# Designing a nanobody against a Blastopirellula cupin region protein

The target, a cupin region protein from Blastopirellula (possibly a single domain of it): MKRLVMIAAALLTCTAAWRITAHDPAHGPDVKPVMAQNIAEKIDGVVTRATMAEVTWQGGDFSEPHRHPGPTFVYVLAGEIETQVGDGPLLRLKAGDTLYEPSQALHRVTRNVHPDKPAKILALHLHPVDAKELVIPEPIQE

The starting nanobody: EVQLVESGGGVVQPGGSLRLSCVASRIPFALLIVAWYRQTPGNQRDWLATITGRGSTSYADSVKGRFTVSRDNAKNTVYLQMNSLRPEDTALYYCRDLNNDYWGQGTLVTVSS

Backbone model:
Amino acid sequence: MKRLVMIAAALLTCTAAWRITAHDPAHGPDVKPVMAQNIAEKIDGVVTRATMAEVTWQGGDFSEPHRHPGPTFVYVLAGEIETQVGDGPLLRLKAGDTLYEPSQALHRVTRNVHPDKPAKILALHLHPVDAKELVIPEPIQE
Amino acid sequence: EVQLVESGGGVVQPGGSLRLSCVASRIPFALLIVAWYRQTPGNQRDWLATITGRGSTSYADSVKGRFTVSRDNAKNTVYLQMNSLRPEDTALYYCRDLNNDYWGQGTLVTVSS
């Protein structure tokens, strides 16, 4: 109970910190946590939690560079986004498309490519139960 | 064991066209994001174009308007249609499975008079 509340508070804190550190907080995404589940299986010996969130970019919104503390899987629910993970190519993903983000990979850019309608994804994170943040901002200096 | 095989390379005159194919064995392309790259000697592989499982495409600025990526998932094949070829397009061309970070062997394209 209290650890689930702390995870939800951490997600809200990360969302607020993300908006504060973003170029323009009005352009950052809304993050709605929808599931947090400790799984019975250990991954690489580590007690692991599956956390799922809906992420919505309003028209023209974008995310600042960030990383995740474990593998992340994305399903695009609506709209269309542009995104780049690590040294990979710039991807254009539309509803029904998926994306895999390896643990600790730099998610360089995500933007809603449409100025007048929202884009929404479902994100599934697999992470250590003691992870402090699910969205780790990339430092301002390189 | 996953294998990607490029084909369709060859020698073509400037202004000409070629279509490259990327065929997978043992892995359906319908689930994969597939990208095309090219490489000249002494350089890193350059990204050219990507196609998602749902058919969304993206292109490097250097090839927009000249190259088109497409897929035929029933044949487990991704194509790169290359038009208005230039001598600078001479390179070894690779397809890449972006989900599993697997590369084909490459197919050589030579654009010369």

The site spans target residues 89 to 98: loop residues Pro89 and Leu90, a strand from Leu91 to Lys94, a turn at Ala95, and a strand from Gly96 to Thr98. Numbering is sequential along each chain, not by an antibody scheme.

Initially, the nanobody's Trp47 (framework) and Leu98 (CDR3) rest against target Pro89, while its Ile33 (CDR1) and Thr50 (CDR2) meet target Leu91. CDR2 also supplies hydrogen bonds, through Thr52, Arg54, Ser56 and Ser58.

All structures and outcomes here come from computed complexes and their interface scores, not from measurement. Each candidate mutates the template, meaning the best nanobody so far.

## Threonine 52 to glutamate

What does an acidic side chain do here in CDR2? The modelled interface deteriorates. Thr52 lies against target Asp97 and hydrogen-bonds to it, whereas the Glu52 candidate cannot be placed reliably. A longer side chain bringing negative charge toward an aspartate is a plausible cause.

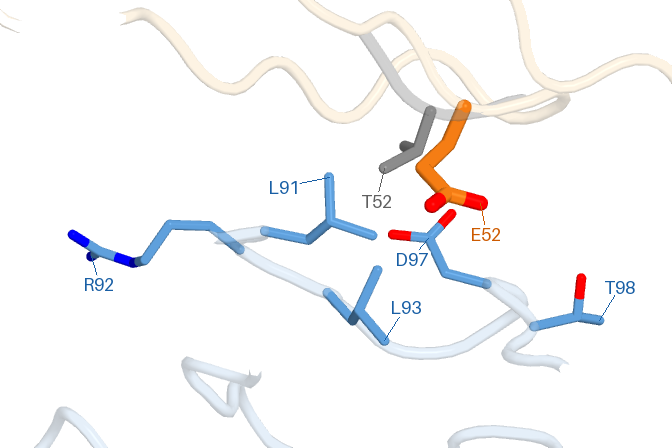
Threonine 52 to glutamate near target Leu93 and Asp97, with the old side chain gray, the new one orange and target residues blue. Each close-up shows one of several predicted models, with close polar atoms joined by dashes; only those that persist from model to model count as bonds in the text.

## Threonine 52 to lysine

How does the opposite charge fare? It is predicted to bind worse. Lysine could in principle pair with target Asp97, but Thr52's hydrogen bond gives way to an uncertain pose. Since both charges do poorly, length may matter more than sign.

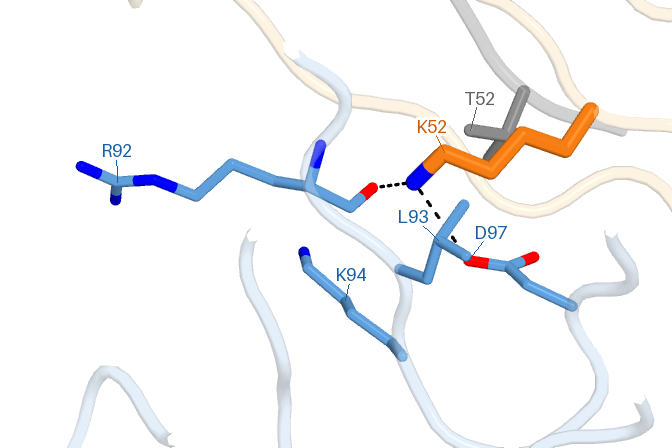
Threonine 52 to lysine near target Lys94 and Asp97.

## Arginine 54 to aspartate, glycine 55 to threonine

What follows from changing these CDR2 neighbors together? The pair is predicted to destabilize the complex. Arg54 lies along target Lys94, Gly96 and Asp97, its backbone hydrogen-bonding to Lys94 and Asp97, while Gly55 only grazes Lys94. No dependable pose emerges afterward. Charge reversal or lost flexibility could be responsible, but the mutations are not separated.

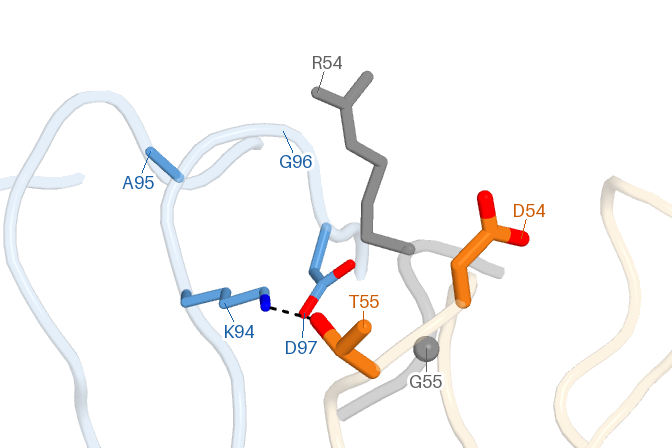
Arginine 54 to aspartate and glycine 55 to threonine beside target Lys94 to Asp97.

## Threonine 52 to arginine

And arginine at position 52? This candidate is inferior by the score, and its placement is unresolved. Arginine often pairs well with aspartate, but it probably overshoots target Asp97, which the short threonine already reaches.

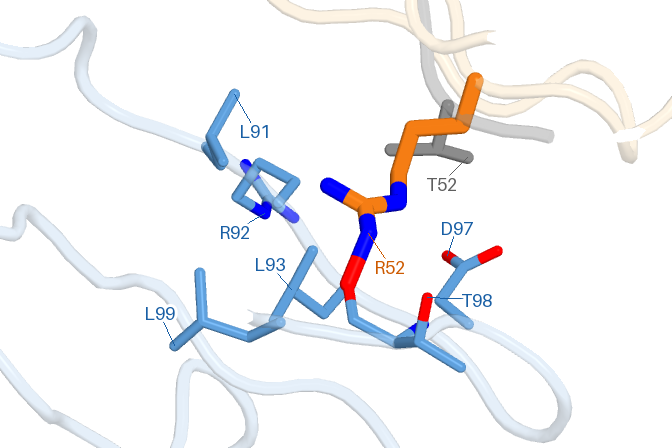
Threonine 52 to arginine near target Leu91, Leu93 and Asp97.

## Leucine 98 to lysine

What happens with a charge in CDR3? The result is a poorer predicted binder. The nanobody's Leu98 covers target Pro89, and with lysine the model finds no trustworthy arrangement. Proline's nonpolar ring presumably suits leucine better, having nothing to offer a charged tip.

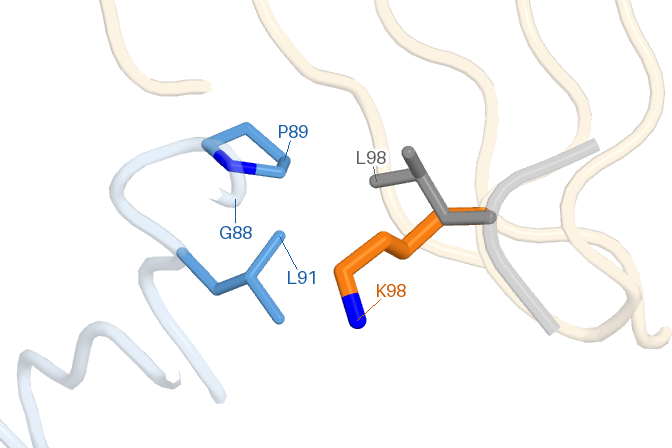
Leucine 98 to lysine near target Pro89 and Leu91.

## Threonine 52 to serine

Does threonine's methyl group matter? Without it, the modelled interface improves. Ser52 keeps the hydrogen bond to target Asp97, though with less close packing. Elsewhere, the nanobody's Ser58 settles against target Leu90, and its Ser56 loses a bond to the backbone of target Arg92. A smaller hydroxyl side chain may let CDR2 seat more comfortably. Ser52 enters the template.

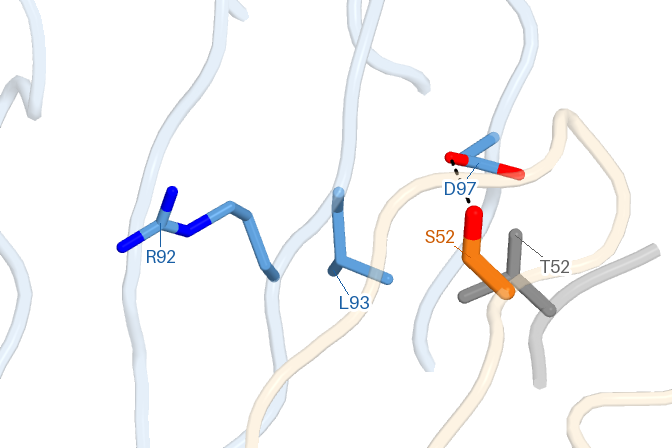
Threonine 52 to serine near target Arg92, Leu93 and Asp97.

## Arginine 54 to lysine, serine 56 to aspartate

How does this CDR2 pair perform? It is predicted to bind far worse. In the template, Arg54 lies over the target's turn, and Ser56 now hydrogen-bonds to target Glu80 while touching Arg92 and Leu93. The candidate has no reliable pose. Asp56 might repel Glu80, or lysine might replace arginine poorly; neither is tested alone.

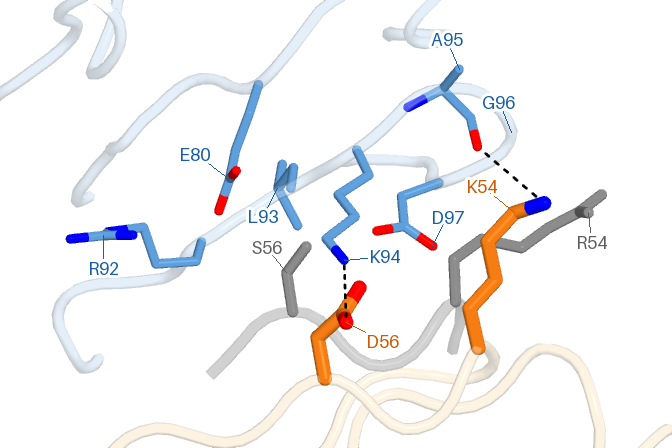
Arginine 54 to lysine and serine 56 to aspartate near target Glu80, Arg92, Lys94 and Asp97.

## Arginine 54 to glycine

What if position 54 has no side chain? The mutation is predicted to destabilize the complex, and the pose becomes uncertain. Although Arg54's hydrogen bonds use its backbone, its side chain may help by covering target Lys94, Gly96 and Asp97, or by restraining the loop.

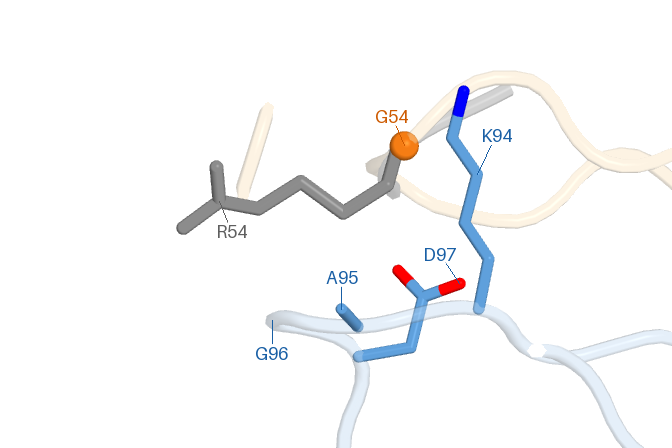
Arginine 54 to glycine beside target Lys94, Gly96 and Asp97.

## Threonine 50 to glutamate

How does glutamate fare at the start of CDR2? The modelled interface deteriorates sharply. In this template Thr50 only brushes target Pro89, Leu90 and Leu91, and the Glu50 candidate cannot be positioned with confidence. A larger, charged group probably fits badly against this nonpolar patch.

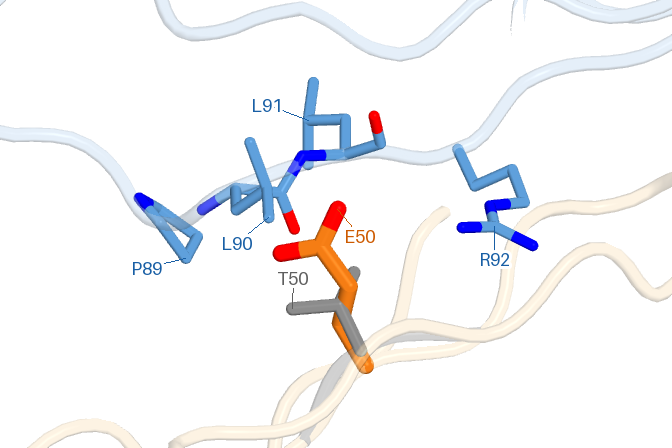
Threonine 50 to glutamate, laid onto the template's pose, near target Pro89, Leu90 and Leu91.

## Valine 34 to methionine

What does a longer nonpolar residue do in CDR1? It gives a better predicted binder. Neither residue makes steady contact with the target, and the nanobody's Ser58 loses its packing against target Leu90, so the contacts do not explain the gain. Position 34 may act indirectly, through the nanobody's core. Met34 is carried forward.

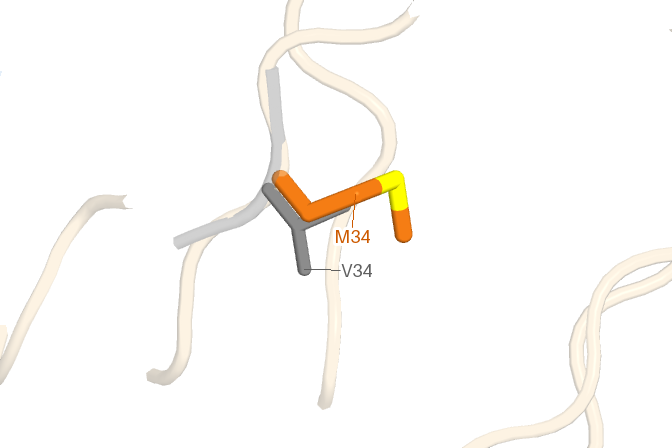
Valine 34 to methionine, with no target residue close enough to be drawn.

## Serine 56 to glycine, serine 58 to threonine

What comes of shrinking one CDR2 serine and enlarging another? The candidate is far superior by the score. Gly56 gives up serine's hydrogen bond to target Glu80 and only skims Arg92 and Lys94. Thr58 keeps the bond to the backbone of target Leu90 and adds close contact with Leu90, Leu91 and Arg92. The nanobody's Thr50 gains target Pro89, while its Trp47 leaves Leu90. Tighter packing may outweigh the lost bond, though this comparison cannot divide the credit. Both mutations join the template.

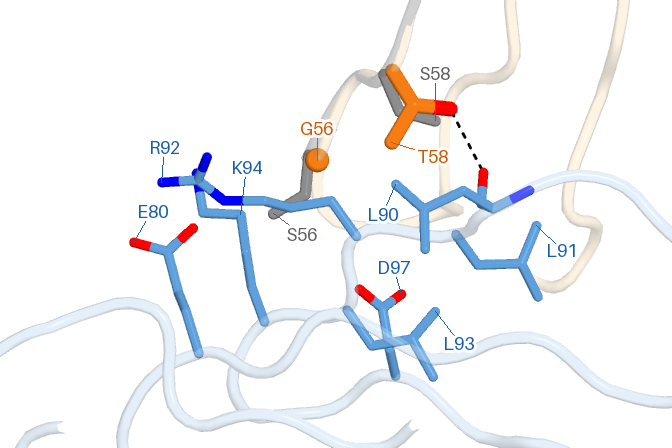
Serine 56 to glycine and serine 58 to threonine near target Glu80 and Leu90 to Lys94.

## Threonine 50 to phenylalanine

What about an aromatic ring at position 50? A much poorer predicted binder results. Phe50 touches target Pro89 and Leu91 just as Thr50 does, but the nanobody's Trp47 loses Pro89. Together with the glutamate result, this suggests a space too tight for large residues, even nonpolar ones.

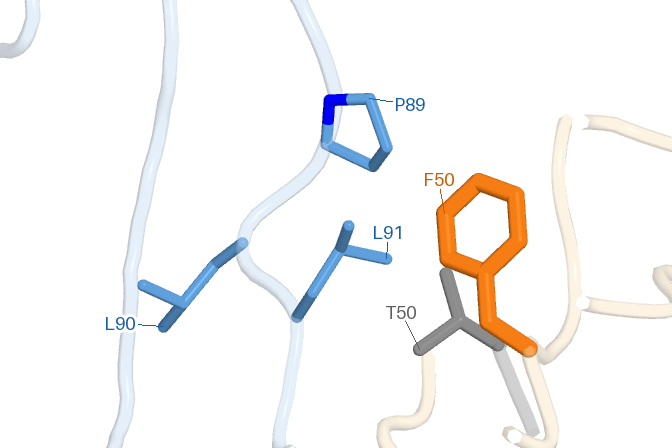
Threonine 50 to phenylalanine near target Pro89, Leu90 and Leu91.

## Serine 52 to glycine, threonine 57 to histidine

How do these CDR2 mutations combine? They are predicted to destabilize the complex greatly. Gly52 lacks the hydroxyl that bonds to target Asp97, and the nanobody's Arg54 loses its backbone bond to target Lys94. His57, like Thr57, scarcely reaches target Arg92. The missing hydroxyl is a likely cause, but histidine may contribute.

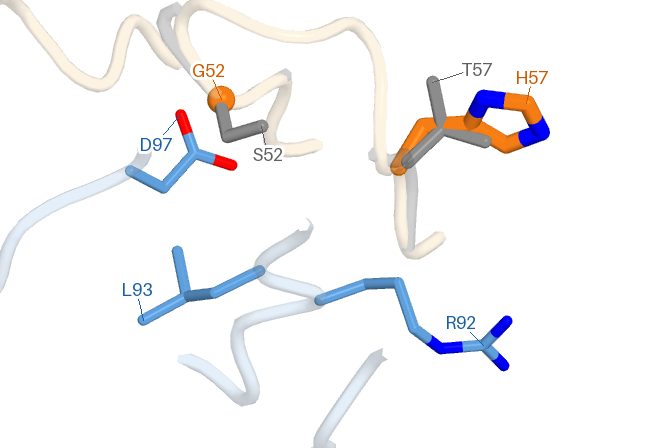
Serine 52 to glycine and threonine 57 to histidine near target Arg92, Leu93 and Asp97.

## Threonine 58 to valine

What if position 58 keeps its shape but loses its hydroxyl? It is predicted to bind worse. Val58 still meets target Leu90 and Leu91, but loses Arg92 and the bond to Leu90's backbone. The nanobody's Thr50 takes up a bond to that backbone while leaving target Pro89, which apparently does not compensate.

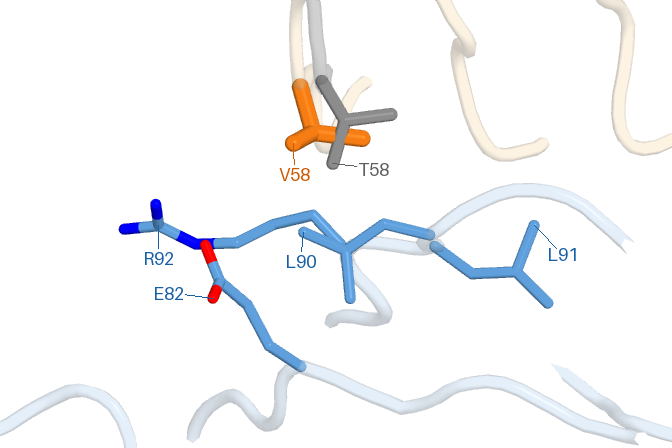
Threonine 58 to valine near target Leu90, Leu91 and Arg92.

## Threonine 58 to serine

And if it keeps the hydroxyl but loses the methyl? The modelled interface deteriorates. Ser58 still bonds to and touches target Leu90, but no longer fits against Leu91 and Arg92, and the nanobody's Thr50 loses target Pro89. This isolates a contribution from Thr58 when Gly56 is present, and suggests that both its hydroxyl and its methyl count.

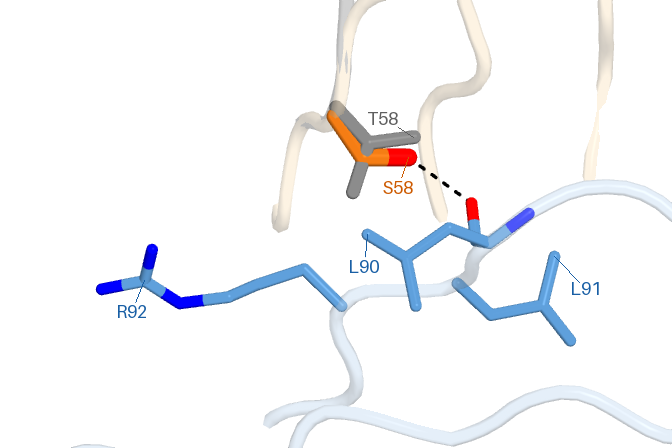
Threonine 58 to serine near target Leu90, Leu91 and Arg92.

## Arginine 54 to glycine

How does this mutation fare in the current template? It is again inferior by the score, this time with a readable pose. Gly54 keeps the backbone bond to target Asp97, but loses the bond to Lys94 and the packing against Gly96 and Asp97. The nanobody's Ser52 gains a bond to the backbone of target Arg92, seemingly too little to replace arginine's hold on the turn.

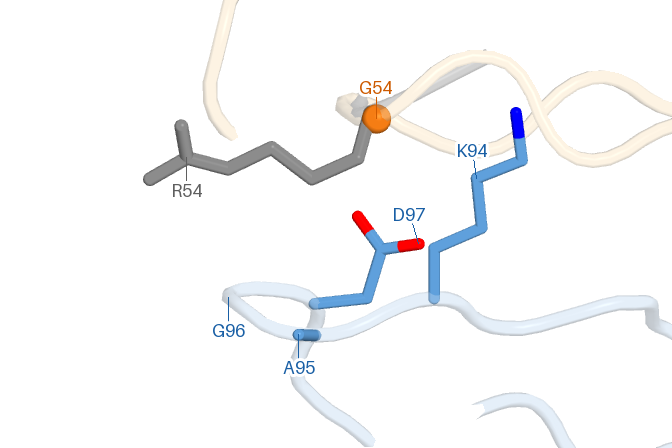
Arginine 54 to glycine beside target Lys94, Gly96 and Asp97.

## Glycine 53 to tyrosine, glycine 55 to aspartate

What do side chains on these CDR2 glycines bring? They make a poorer predicted binder. Tyr53 keeps glycine's backbone bond to target Asp97 and adds contact with Gly96 and Asp97. Asp55, like Gly55, stays at the fringe of target Lys94, but the nanobody's Arg54 loses its backbone bond to that lysine. Either mutation might strain the loop.

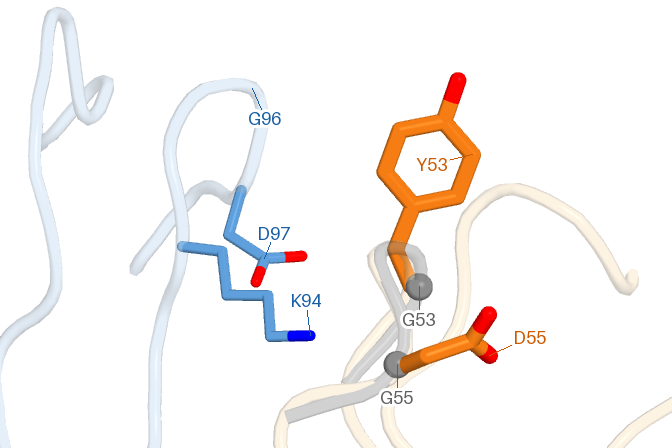
Glycine 53 to tyrosine and glycine 55 to aspartate near target Lys94, Gly96 and Asp97.

## What the target wants from a binder

The best design carries valine 34 to methionine, threonine 52 to serine, serine 56 to glycine and serine 58 to threonine: EVQLVESGGGVVQPGGSLRLSCVASRIPFALLIMAWYRQTPGNQRDWLATISGRGGTTYADSVKGRFTVSRDNAKNTVYLQMNSLRPEDTALYYCRDLNNDYWGQGTLVTVSS

It is predicted to bind far better than the starting nanobody, although confidence in its modelled interface is only moderate.

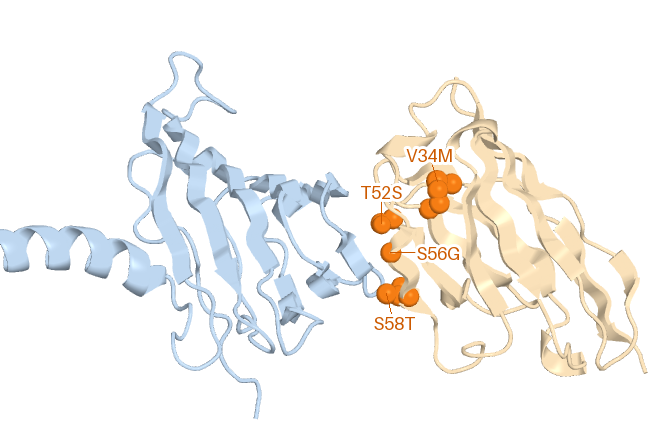
The whole final complex, with the target pale blue, the nanobody pale orange and side chains that differ from the start as orange spheres.

At target Pro89, Leu90 and Leu91, the predictions favor snug, uncharged partners. The nanobody's Trp47 and Leu98 cover Pro89, Ile33 meets Leu91, and the small Thr50 touches both, though Ile33 and Trp47 are never varied. Position 58 does best with threonine, which combines a hydrogen bond to Leu90's backbone with packing along Leu90 to Arg92.

Around target Lys94 to Asp97, the predictions favor a short hydroxyl side chain at nanobody position 52, preferably serine, to bond with Asp97. They also favor arginine at 54, in a loop whose Gly53 and Arg54 backbones can hydrogen-bond to the target. Met34 helps without steady target contact, while Gly56 is supported only alongside Thr58.

The predictions argue against long, charged residues at 52, large ones at 50, lysine at 98 and glycine at 54. Replacing the glycines at 53 and 55 also looks unfavorable, though that evidence comes only from paired mutations.